User: I have an antibody Fv designed against an archaeal ubiquitin-like domain-containing protein. How does the starting design sit on it?

Target: MGSEFNITVIVSSSSKEVTLAVTDSNSVNSIMETLVETLHLSQKYVLTDDSNRILSGSLTCSDCGFHEGSKLLLIPDPTGGFYS

Starting Fv: VH: EVQLQESGPSLVKPSQTLSLTCSVTGDSISTGFWSWIRKFPGNKLEYMGYIHSDGSTKYHPSLKSRISITRDTSKNQHYLQLSSVTTEDTATYYCANELLAYWGEGTLVTVSA VL: DIVLTQSPATLSVTPGDSVSLSCRASQSVSTTLHWYQQKSHESPRLLIKYASILQSGIPSRFSGSGSGTDFTLSINSVETEDFGMYFCQQFIKGRSTFGGGTKLEIK

Expert: The structures and binding outcomes here are all computed, not measured. Numbering runs sequentially along each chain, without an antibody scheme.

Light-chain Y50 lies against target S12, L73 and I75, with I53 also on L73. Light-chain K49 and Q55 hydrogen-bond to target N52, and T31 to the backbone of S12. In CDR-L3, F91 rests on target P78, while K93 and G94 form backbone-to-backbone hydrogen bonds with it.

Heavy-chain L99 contacts target N52 and I75, F33 covers P78 and T79, E98 hydrogen-bonds to the backbone of I54, and D27 forms a salt bridge with R53.

User: Does heavy-chain H52->W outperform the starting design?

Expert: No, it is predicted to underperform. This CDR-H2 histidine only grazes target T79. Tryptophan reaches both I54 and T79, but heavy-chain F33 loses its own contact with T79, so the larger ring may gain ground at a neighbour's expense.

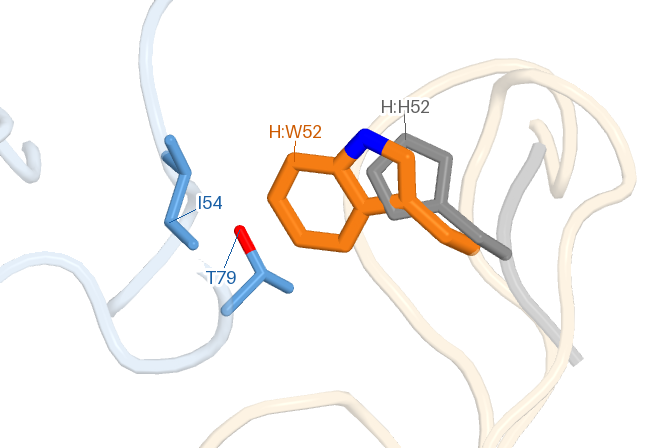
Heavy-chain H52->W near target I54 and T79, with the old side chain gray, the new one orange and target residues blue. Dashes in these pictures mark polar contacts in a single prediction; the text counts only contacts that most of the models share.

User: Suppose heavy-chain L99->Y is introduced. What happens to binding?

Expert: It is expected to weaken. The CDR-H3 leucine fits against target N52 and I75. With tyrosine the complex has no reliable placement, so poor accommodation of the ring is only a guess.

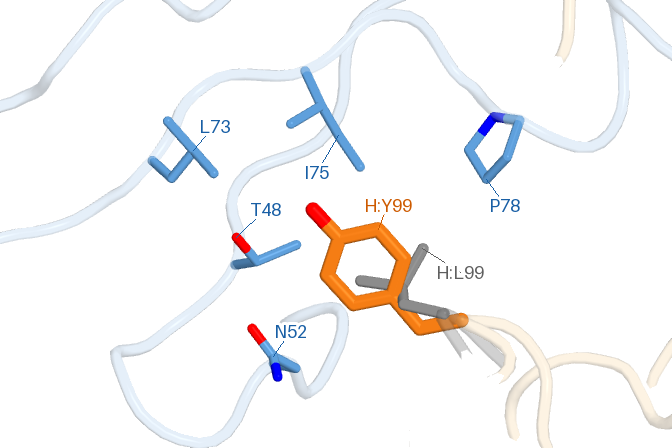
Heavy-chain L99->Y with target N52, I75 and nearby residues.

User: What's the verdict on light-chain G94->V?

Expert: Unfavourable, with far weaker predicted binding. Glycine bonds to target P78 through its backbone, and the valine variant yields no trustworthy pose. A branched side chain plausibly crowds this approach or resists the loop shape that glycine allows.

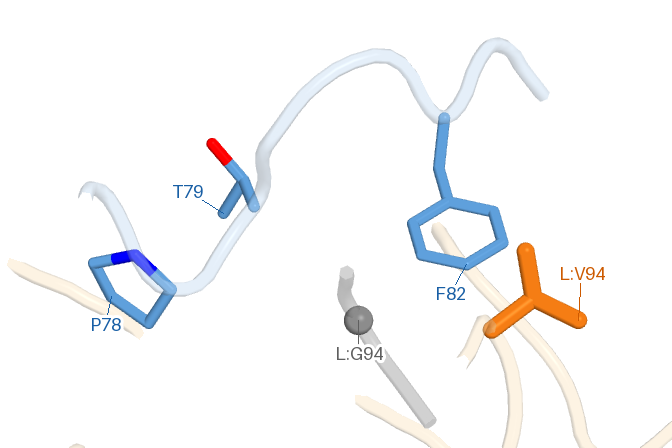
Light-chain G94->V laid onto the earlier design's pose, near target P78, T79 and F82.

User: Estimate whether light-chain K93->D improves, impairs or maintains binding.

Expert: It likely improves it, and this variant becomes the parent sequence, the one that new swaps are built on and compared with. Aspartate keeps the backbone bond to target P78 and gives up lysine's contact with G80. No new contact at this position explains the gain; perhaps a long, positive side chain is a poor fit beside this target loop.

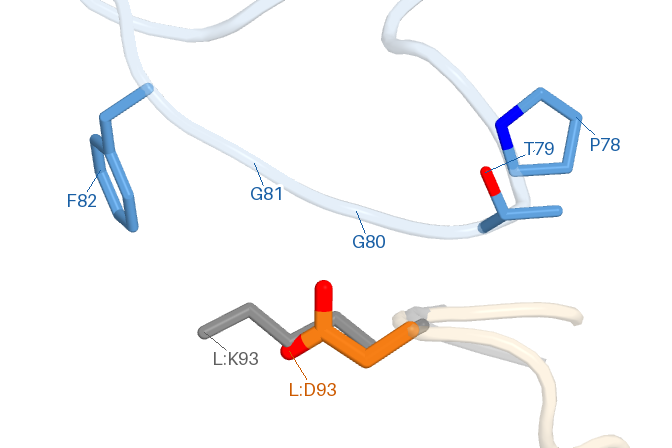
Light-chain K93->D beside the target loop from P78 to F82.

User: Is it correct that heavy-chain S56->K beats the parent sequence?

Expert: No, predicted performance is on par. Neither serine nor lysine holds a lasting target contact from this CDR-H2 position, which probably explains why the added length and charge matter so little. Serine stays.

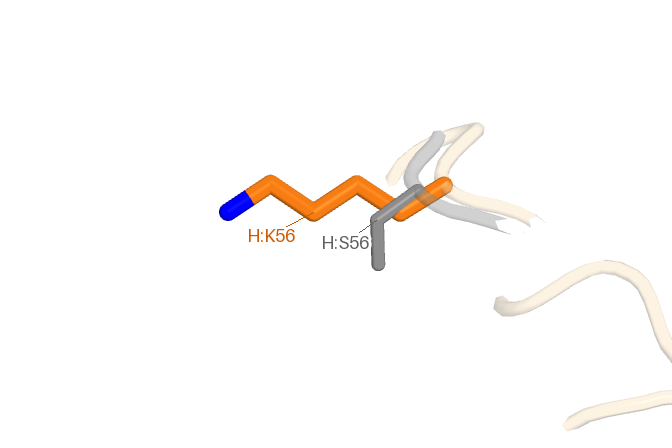
Heavy-chain S56->K, with no target residue close enough to draw.

User: What would heavy-chain D27->V do to binding?

Expert: Probably very little. In the parent sequence's model, this CDR-H1 aspartate simply rests against target R53, and valine does likewise, suggesting that the charge is dispensable. Heavy-chain Y102 gains a hydrogen bond to the backbone of target S51, with no net benefit. The swap is not kept.

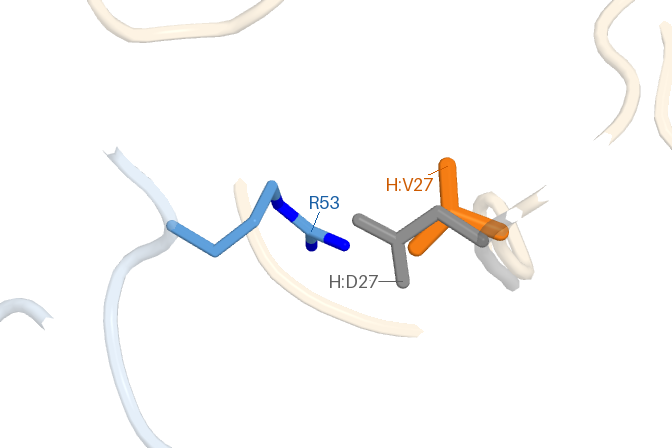
Heavy-chain D27->V next to target R53.

User: And the verdict on light-chain I53->M?

Expert: Neutral, with predicted binding about unchanged. Both side chains lie against L73 on a target strand. Either hydrophobic shape seems able to cover that leucine, and isoleucine remains.

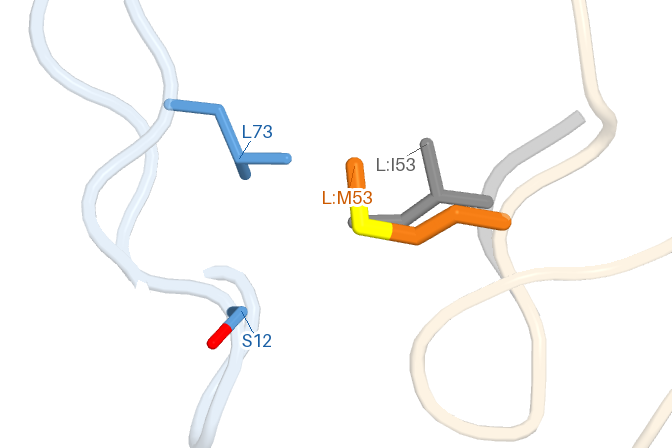
Light-chain I53->M with target S12 and L73.

User: Does light-chain F91->I improve, impair or maintain binding?

Expert: It likely impairs it. Phenylalanine sits against target P78, whereas isoleucine hardly reaches it, and heavy-chain L99 loses a contact with target I54 that it makes in the parent sequence. Aromatic rings pair well with proline, so hydrophobicity alone is apparently not enough.

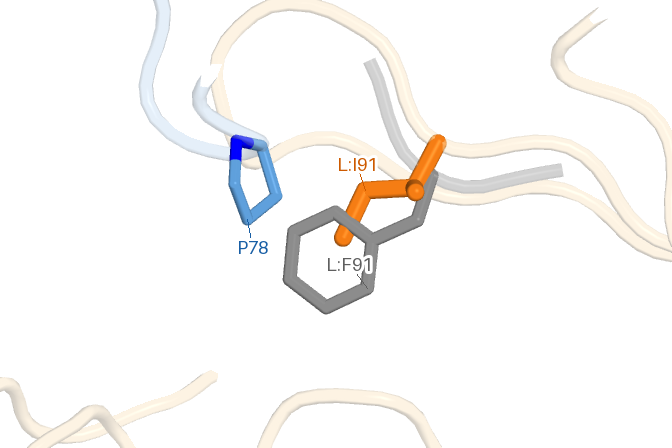
Light-chain F91->I beside target P78.

User: Would light-chain Y50->K outperform the parent sequence?

Expert: No, it is predicted to do far worse. This CDR-L2 tyrosine spans target S12, L73 and I75, and with lysine no dependable pose emerges. The likely cause is trading a broad ring for a flexible, charged chain over a largely hydrophobic patch.

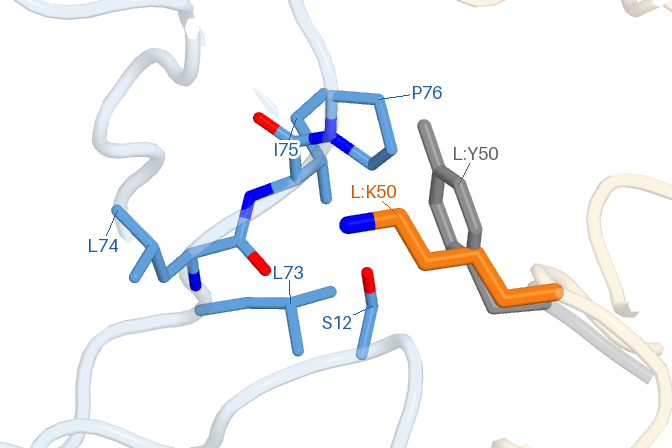
Light-chain Y50->K laid onto the earlier design's pose, near target S12 and L73 to P76.

User: Suppose the next round brings heavy-chain L99->G. What happens?

Expert: Binding would probably weaken. Leucine touches target N52, I54 and I75, while glycine only brushes N52. Removing the side chain presumably leaves the two isoleucines less well covered.

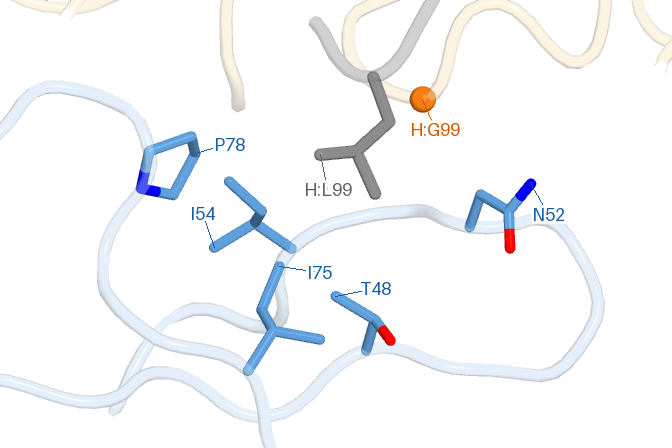
Heavy-chain L99->G with target N52, I54, I75 and their neighbours.

User: What's the call on light-chain G94->I?

Expert: Unfavourable, with a large predicted loss. Isoleucine makes no stable target contact, so the backbone bond to P78 disappears. Light-chain F91 and D93 also lose hold of P78, and heavy-chain L99 loses target I54. Together with valine, this suggests that a branched residue here unseats the CDR-L3 loop.

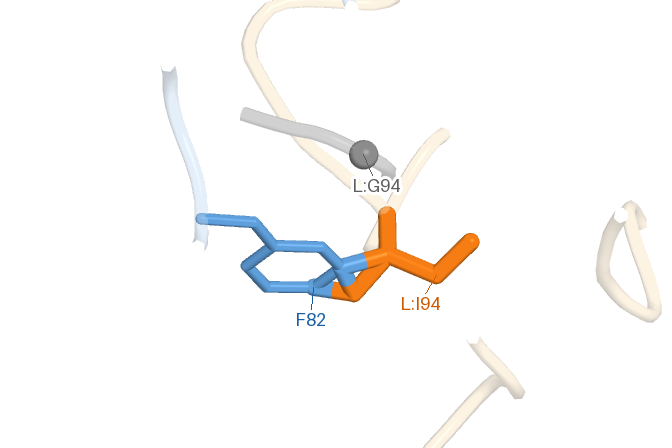
Light-chain G94->I near target F82, with the old binder laid onto the new pose.

User: Estimate the effect of heavy-chain L99->Y, now with light-chain D93 in place.

Expert: It likely impairs binding again. This time tyrosine has a defined pose, contacting target T48, N52 and I75 and hydrogen-bonding to N52. It gives up target I54, which heavy-chain F33 picks up. These contacts do not readily explain the loss, though leucine's compact shape may fit better.

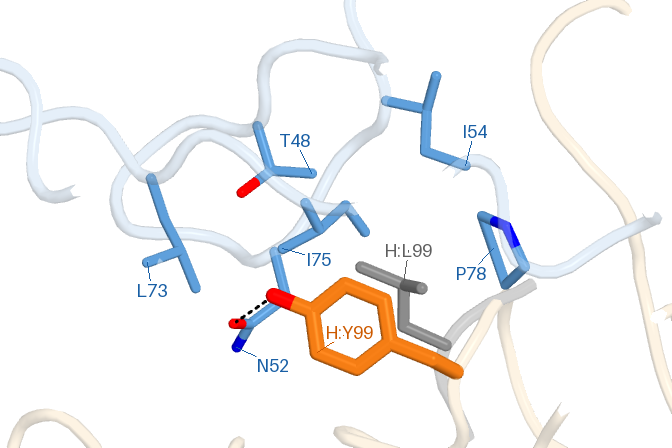
Heavy-chain L99->Y among target T48, N52, I54 and I75.

User: Is it fair to say light-chain D93->N does better than the parent sequence?

Expert: No, the two are predicted to be level, and aspartate stays. Asparagine keeps the same backbone bond to target P78. The earlier gain therefore seems to owe more to replacing lysine with something short than to adding negative charge.

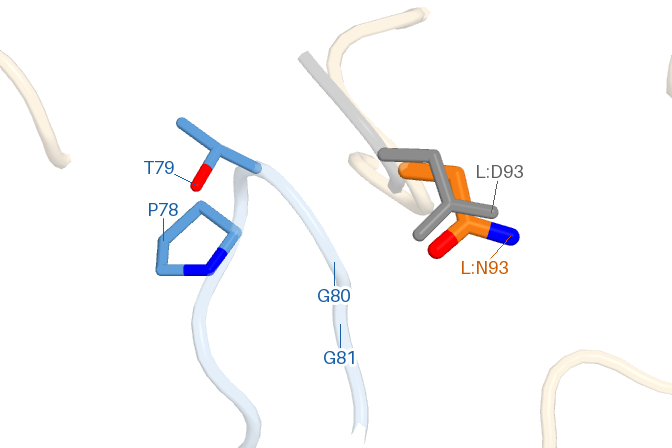
Light-chain D93->N beside target P78 to G81.

User: If light-chain Q55->D is introduced, what happens to binding?

Expert: It is expected to improve, and the swap joins D93 in the parent sequence. Both glutamine and aspartate hydrogen-bond to target N52, but the shorter side chain may hold that bond with less flexibility. Heavy-chain Y102 also gains a bond to the backbone of target S51, although that appeared with heavy-chain D27->V too and brought no advantage there.

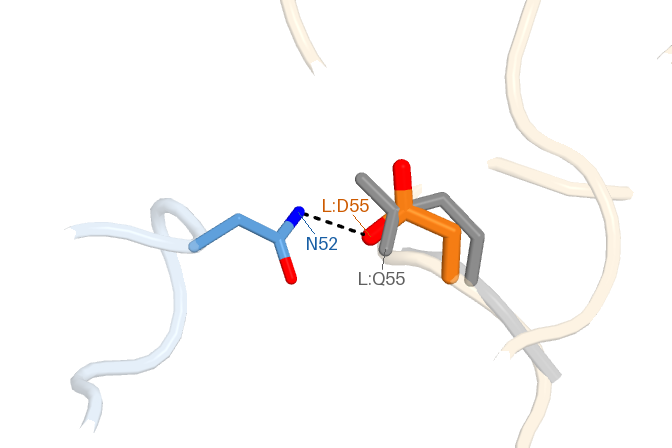
Light-chain Q55->D next to target N52.

User: What's the verdict on light-chain S52->F?

Expert: Neutral, with little change in modelled binding. This CDR-L2 serine scarcely meets target S15, and phenylalanine settles against it. A ring on a small polar residue probably buries little useful surface. Serine is retained.

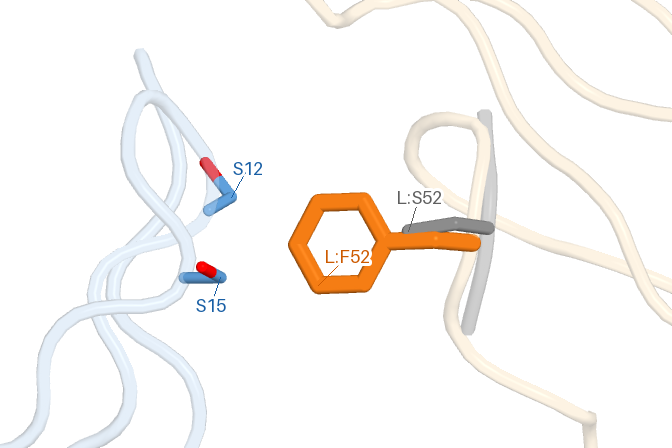
Light-chain S52->F near target S12 and S15.

User: Would you expect heavy-chain L99->D to improve, impair or maintain binding?

Expert: It likely impairs it severely. Leucine's contacts with target N52, I54 and I75 shrink to a glancing touch on N52. Glycine loses the same contacts, but aspartate also brings a charge toward hydrophobic surface, which may explain its larger penalty.

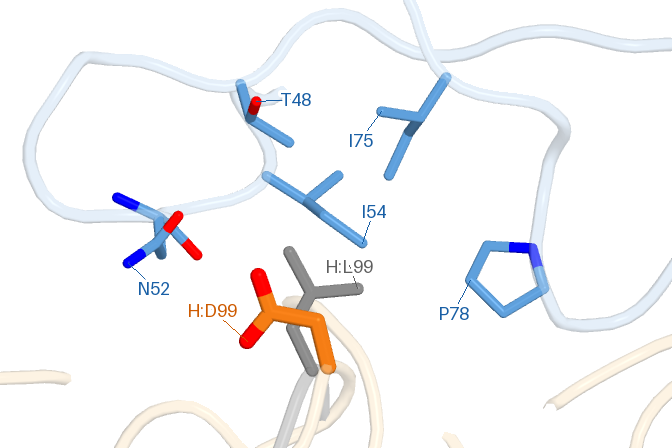
Heavy-chain L99->D with target N52, I54, I75 and surrounding residues.

User: Does light-chain D55->N outperform the parent sequence?

Expert: No, it is predicted to be on par, so aspartate remains. Asparagine preserves the hydrogen bond to target N52. The two are similar in length and differ in charge, which points to a short polar side chain as the useful feature.

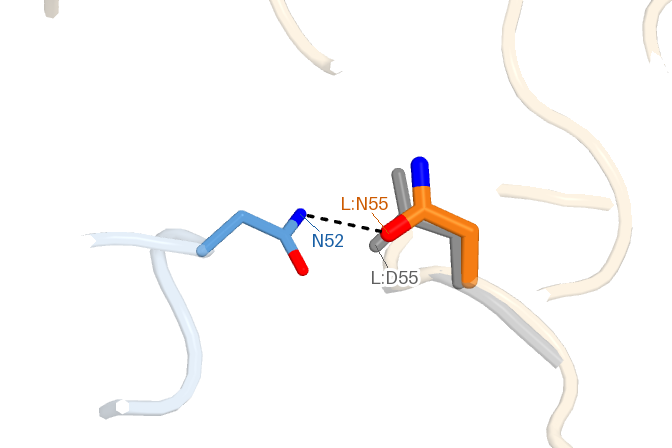
Light-chain D55->N next to target N52.

User: Suppose light-chain D93->N is made with D55 present. What happens?

Expert: Probably little change in binding. The backbone bond to target P78 persists with either residue, again suggesting that negative charge is optional here. The parent sequence keeps aspartate.

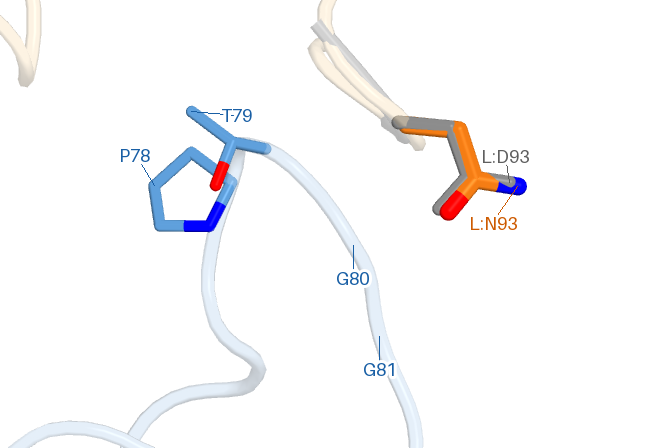
Light-chain D93->N alongside target P78, T79, G80 and G81.

User: Which design comes out best overall?

Expert: The one carrying light-chain K93->D and Q55->D, with the heavy chain unchanged. It is predicted to bind far better than the starting design, though confidence in its modelled interface is moderate.

Final Fv: VH: EVQLQESGPSLVKPSQTLSLTCSVTGDSISTGFWSWIRKFPGNKLEYMGYIHSDGSTKYHPSLKSRISITRDTSKNQHYLQLSSVTTEDTATYYCANELLAYWGEGTLVTVSA VL: DIVLTQSPATLSVTPGDSVSLSCRASQSVSTTLHWYQQKSHESPRLLIKYASILDSGIPSRFSGSGSGTDFTLSINSVETEDFGMYFCQQFIDGRSTFGGGTKLEIK

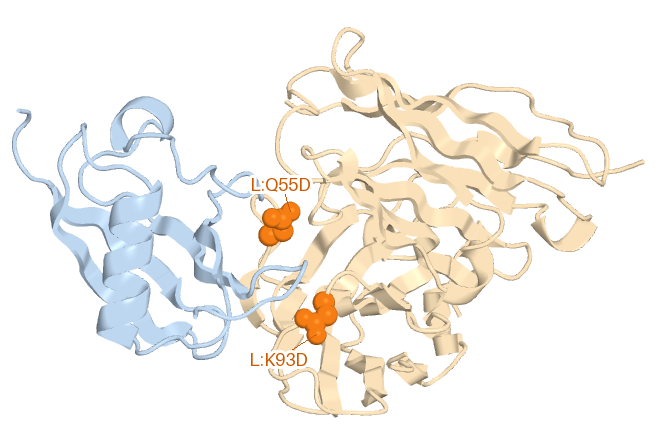
The whole final complex, with the target pale blue, the binder pale orange and the side chains that differ from the start as orange spheres.

User: So what does this target want from a binder?

Expert: The predictions favour hydrophobic cover for target I54, L73 and I75, supplied by an aromatic ring at light-chain Y50 and a medium-sized aliphatic side chain at heavy-chain L99. At target P78, they favour the ring of light-chain F91 and a close backbone approach through G94. Short polar residues, either aspartate or asparagine, suit light-chain 93 beside P78 and light-chain 55, which hydrogen-bonds to target N52.

They argue against lysine at light-chain 50 or 93, isoleucine at light-chain 91, branched residues at light-chain 94, tryptophan at heavy-chain 52, and tyrosine, glycine or especially aspartate at heavy-chain 99. Heavy-chain 27 and 56 and light-chain 52 and 53 tolerate the swaps tried without benefiting. Added contact alone does not bring better predicted binding, so the priority is to preserve the fit around target I75 and P78 and refine the polar residues beside it.